# Interface edits in a minibinder against indole glucosinolate O-methyltransferase 4-like

The target, indole glucosinolate O-methyltransferase 4-like from Brassicaceae: MVAESLQKCKQTKKVGRNLTANQLQKPLSPSPKPVMTIEQQQHDSQEMVALQAERMVYSLTFPMVLKAALELGVIDTMATVEDGVWLSPSEIESRLPTKPTNPEAPMMLDWMMLLLASHSVLKCRVVETGENDQTGKTERVYAAEPVCKFFLKSSDGSGSLRSLFMLCHNHVIFTSLYVL

The starting minibinder, of 68 residues: SKSLKERFEELDKKYFDLAKELFEELKEFKKNRGSKKAKKIKKKIRKILEELMKVADELYNVLMEIKN

The site is largely helical, with hydrophobic patches around target M64, L72, M108 and W111, and around F174 and Y178. The binder's first helix runs from target E104 past T61 to Y58, while its second runs from target Y178 past A68 to the T101 loop. All structures and binding effects described here are computed, not measured.

## F16→N and I66→V

The predicted grip of the F16→N, I66→V mutant is looser than the starting design's. In the parent, binder F16 lies against target E54, R55 and Y58, and binder I66 against L72, A105 and M108. Both edits remove nonpolar surface, a plausible cost, but the mutant has no reliable pose and neither edit can be singled out.

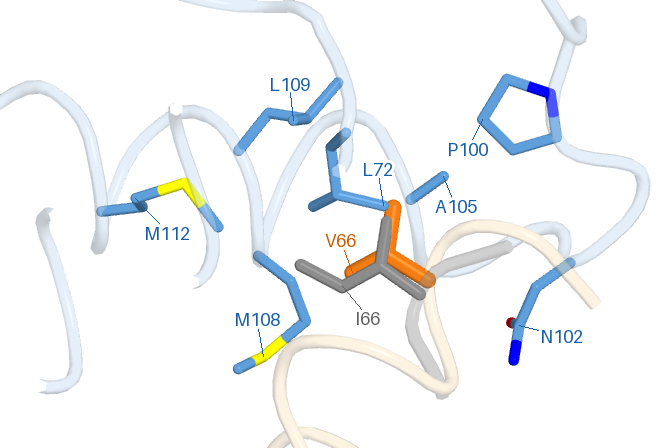
I66→V near target L72, A105 and M108, with the old side chain gray, the new one orange and target residues blue. Only one of the repeated predictions is pictured each time, with dashes for its possible hydrogen bonds; a bond that most other predictions lack is treated as absent in the text.

## F16→Y, K20→Y, L49→F and Y60→R

The computed verdict on F16→Y, K20→Y, L49→F and Y60→R is greatly reduced binding. The new contacts are uncertain. Tyrosine cannot reproduce binder K20's salt bridge to target E54, and arginine at 60 may be repelled by target K67.

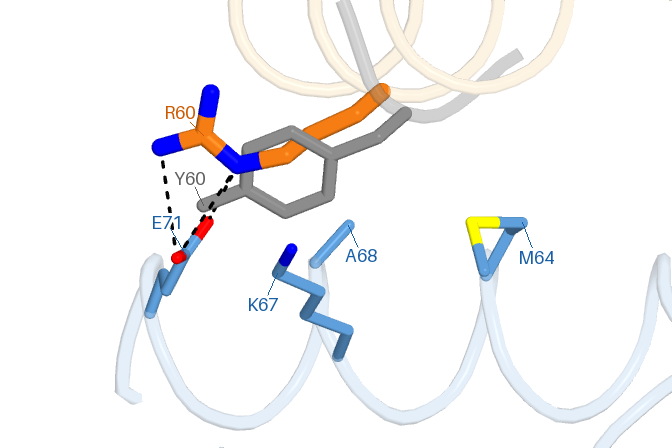
Y60→R beside target M64, K67, A68 and E71.

## S3→A, Y15→R, L49→R and E50→M

With S3→A, Y15→R, L49→R and E50→M, predicted binding is sharply diminished. Binder Y15 originally meets target Y58 and L60, and binder L49 meets L177 and Y178. Charged arginines probably suit these nonpolar contacts poorly, though no dependable pose is available to check this.

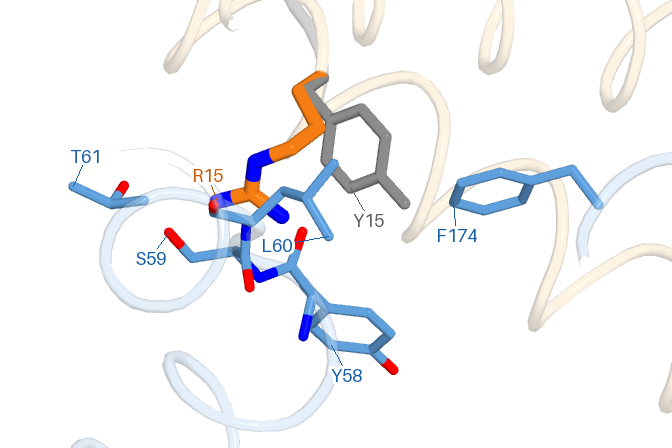
Y15→R, overlaid on the parent's pose, near target Y58, L60 and F174.

## E65→D

The E65→D mutant's modelled grip is about as tight as before. The backbone hydrogen bond from binder 65 to target N102 fades to a marginal contact. The binder shifts, its F8 trading target T61 for M108, so gains may offset losses. The starting design remains the parent.

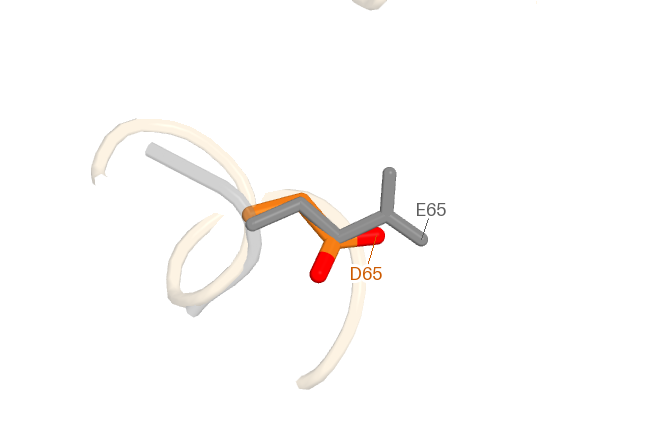
E65→D, with no target residue close enough to be drawn.

## L49→I

The verdict on L49→I is improved predicted binding. Leucine touches target L177 and Y178, whereas isoleucine keeps only Y178, so the contacts alone do not explain the gain. Branching closer to the backbone may fit this hydrophobic patch better. This mutant becomes the parent.

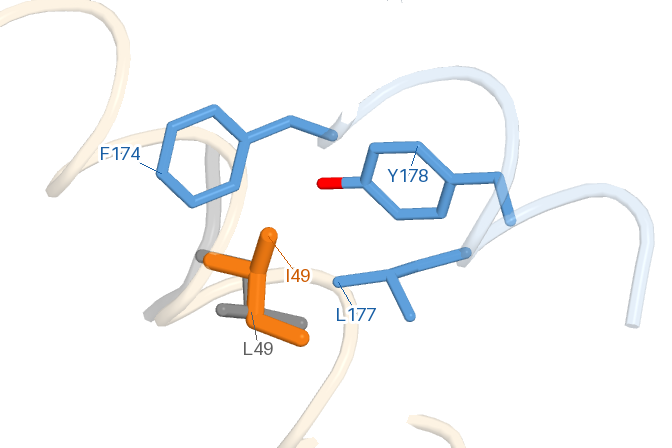
L49→I beside target F174, L177 and Y178.

## D12→M

In mutant D12→M, computed binding is greatly diminished. Binder D12 hydrogen-bonds to target T61, a role methionine is ill equipped to fill. The mutant cannot be placed with confidence, suggesting that the bond helps hold the parent's particular pose.

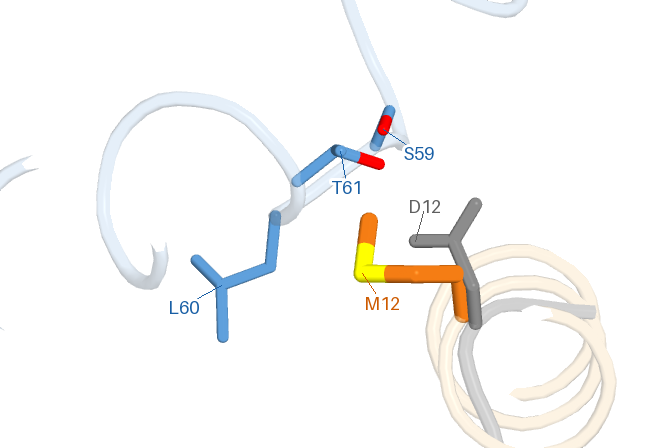
D12→M, overlaid on the parent's pose, beside target S59, L60 and T61.

## L4→F, D57→P, L59→I and I66→N

The mutant carrying L4→F, D57→P, L59→I and I66→N is expected to grip far more loosely. Its pose is unresolved, and several causes are plausible. Proline removes the carboxylate that bonds to target H171 and may kink the second helix, while asparagine offers a polar amide where binder I66 meets target A105 and M108.

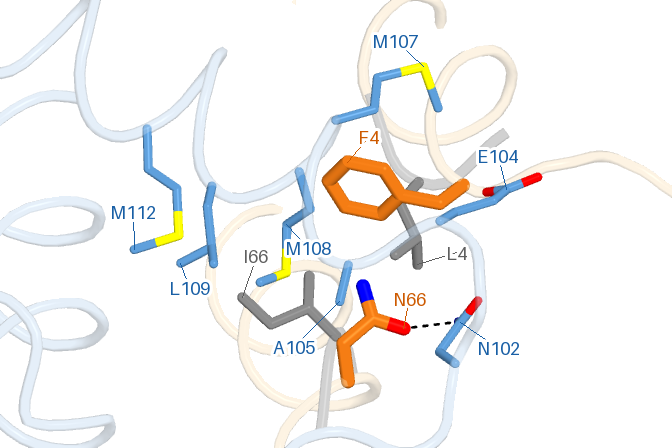
I66→N and L4→F near target E104, A105 and M108.

## Y15→M and F23→L

The predicted verdict on Y15→M with F23→L is much weaker binding. Binder M15 keeps the contact with target L60, and binder L23 reaches E54 as well as Y58. However, the pose shifts and binder K20 loses its salt bridge to target E54. The two aromatic rings may help maintain the parent's alignment.

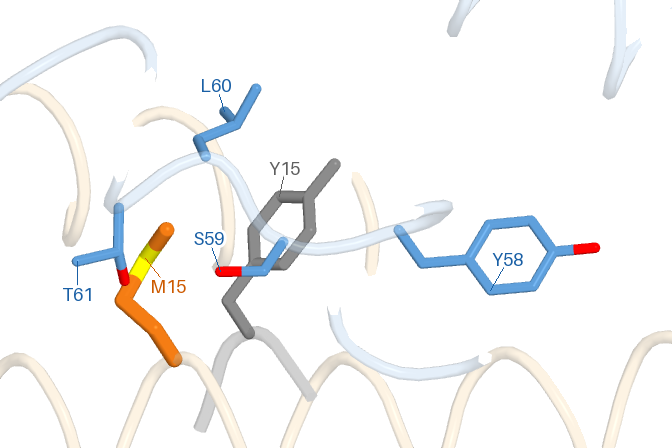
Y15→M beside target Y58, S59, L60 and T61.

## F23→L

With F23→L alone, modelled binding is severely diminished. Binder F23 rests against target Y58, and the leucine mutant yields no trustworthy pose. In this parent, a smaller aliphatic side chain appears to be a poor substitute for the ring.

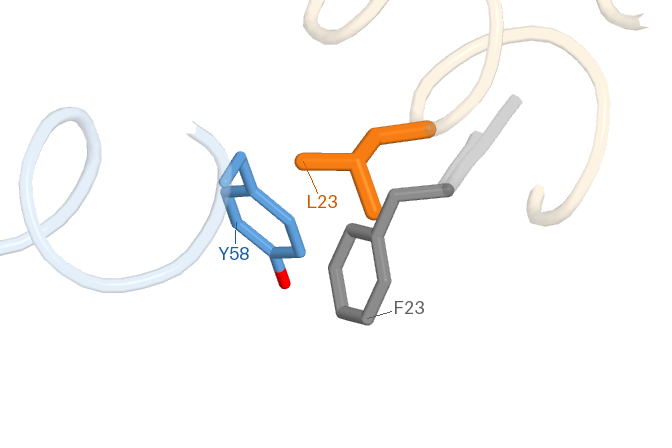
F23→L beside target Y58.

## L26→Q and K54→E

The L26→Q, K54→E mutant's predicted grip is tighter than before. Neither binder position has a persistent target contact in the parent; afterwards Q26 grazes target Y178, and binder E54 still has none. Contacts explain little here, although a more polar surface or altered charge might help. Both edits join L49→I in the new parent.

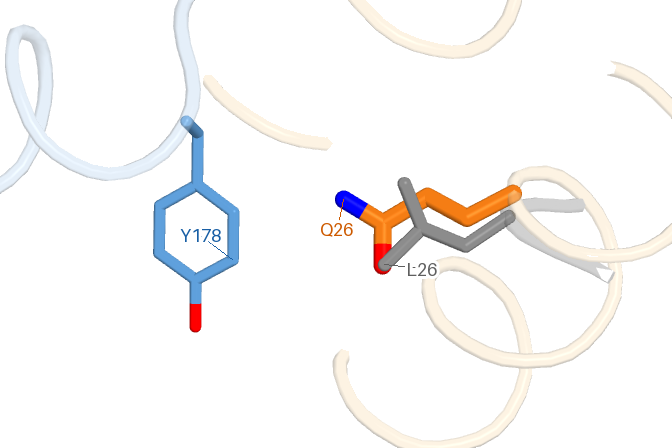
L26→Q near target Y178.

## K67→L

The computed verdict on K67→L is greatly reduced binding. Leucine keeps the contact with target L72 and adds T98 and P100, but the hydrogen bond joining its backbone to that of target T101 disappears. The binder also shifts, separating its F8 and D12 from target T61. The added local packing apparently fails to repay these losses.

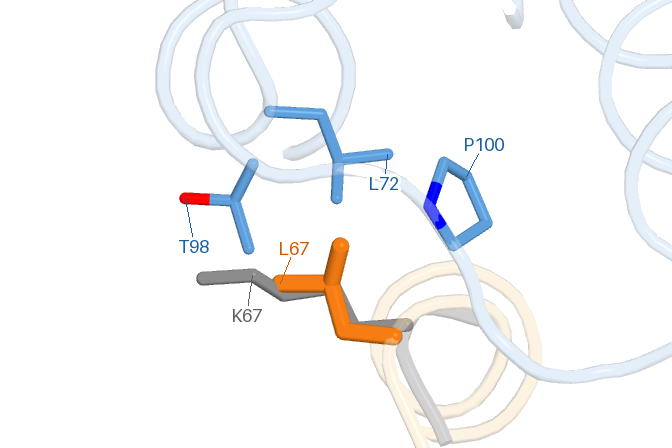
K67→L beside target L72, T98 and P100.

## F8→Q, Y15→F, L22→V and A56→V

With F8→Q, Y15→F, L22→V and A56→V, predicted binding falls steeply. Glutamine replaces the ring lying against target T61 and W111, and valine at 22 shortens a side chain that reaches target Y178. Either could matter, but the mutant's placement is too uncertain to tell.

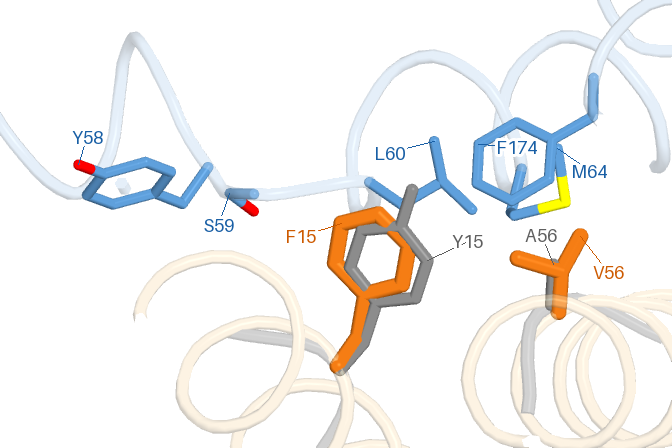
Y15→F and A56→V, overlaid on the parent's pose, near target L60, M64 and F174.

## F23→L in the parent carrying Q26 and E54

Made in the current parent, F23→L gives a far looser modelled grip. Leucine still touches target Y58, but binder F16 and K20 both lose target E54, and binder M53 loses H171. The cost thus seems to spread beyond the edited position.

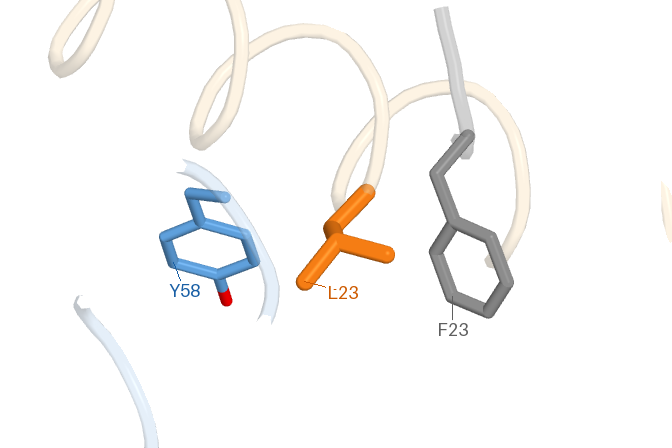
F23→L next to target Y58.

## K5→E, Q26→K, L52→Y and D57→E

The verdict on K5→E, Q26→K, L52→Y and D57→E is much reduced predicted binding. Binder Y52 gains target L60, binder E57 keeps the bond to H171, and binder K26 loses the slight contact with Y178. Binder E5 leaves target W111 and forms a backbone hydrogen bond to E104, perhaps bringing like charges too close. The pose shifts, breaking binder D12's bond to target T61, and no single edit can be blamed.

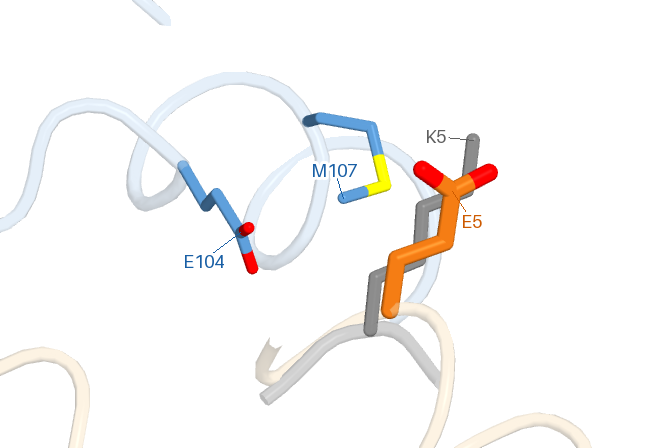
K5→E near target E104 and M107, with the parent overlaid on the mutant's pose.

## D12→M, Y15→M, F23→L and F29→Y

With D12→M, Y15→M, F23→L and F29→Y, predicted binding is enhanced, and all four edits are kept. The binder shifts and its first helix finds new partners. M12 lies on target W111 instead of bonding to T61, M15 moves from target L60 to V57, and L23 leaves target Y58 for Q52, A53 and M56. Binder Y29 reaches target L180, whereas F29 has no lasting contact.

D12→M and F23→L are each very costly alone, as is Y15→M paired with F23→L. In this combination, their flexible nonpolar side chains probably suit a different pose. F29→Y is never tested alone, so its share is unknown.

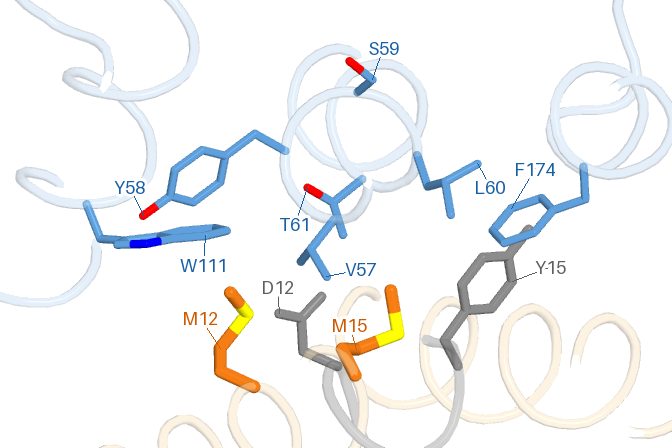
D12→M and Y15→M among target V57, L60, T61 and W111.

## The final design and what the target favors

The best design carries D12→M, Y15→M, F23→L, L26→Q, F29→Y, L49→I and K54→E. It is predicted to bind far better than the starting design, with a confidently modelled interface.

Its sequence: SKSLKERFEELMKKMFDLAKELLEEQKEYKKNRGSKKAKKIKKKIRKIIEELMEVADELYNVLMEIKN

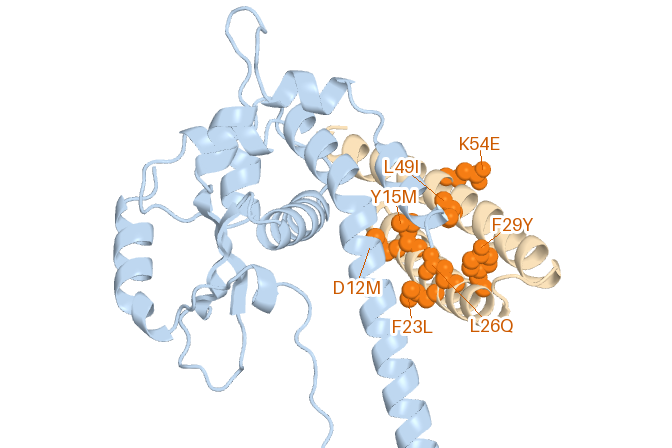
The final complex, with the target pale blue, the binder pale orange and side chains that differ from the start as orange spheres.

The predictions favor a broad hydrophobic face with polar anchors. On the binder's second helix, isoleucine is preferred to leucine at 49, against target F174, L177 and Y178. Binder L52, M53 and A56 surround target F174, while binder L59, Y60, L63, M64 and I66 cover the patch around target M64, A68, L72 and M108. Hydrogen bonds tie the binder's ends to target E104 and T101, its Y60 to target E71, and its Q26 to the backbone of target L177.

On the first helix, aromatic F8 meets target W111 in both the starting and final poses, but other preferences appear to depend on the pose. The original favors D12 for target T61 and F23 for target Y58. The final one accommodates nonpolar M12, M15 and L23 against target W111, V57 and M56, with Y29 on target L180, so these edits are best transferred as a set.

The predictions disfavor D12→M or F23→L in isolation, and K67→L beside the target's T101 loop. More tentatively, because the evidence comes from combined edits, they argue against polar or charged replacements at binder positions 8, 15, 16, 49 and 66, and against proline within the second helix.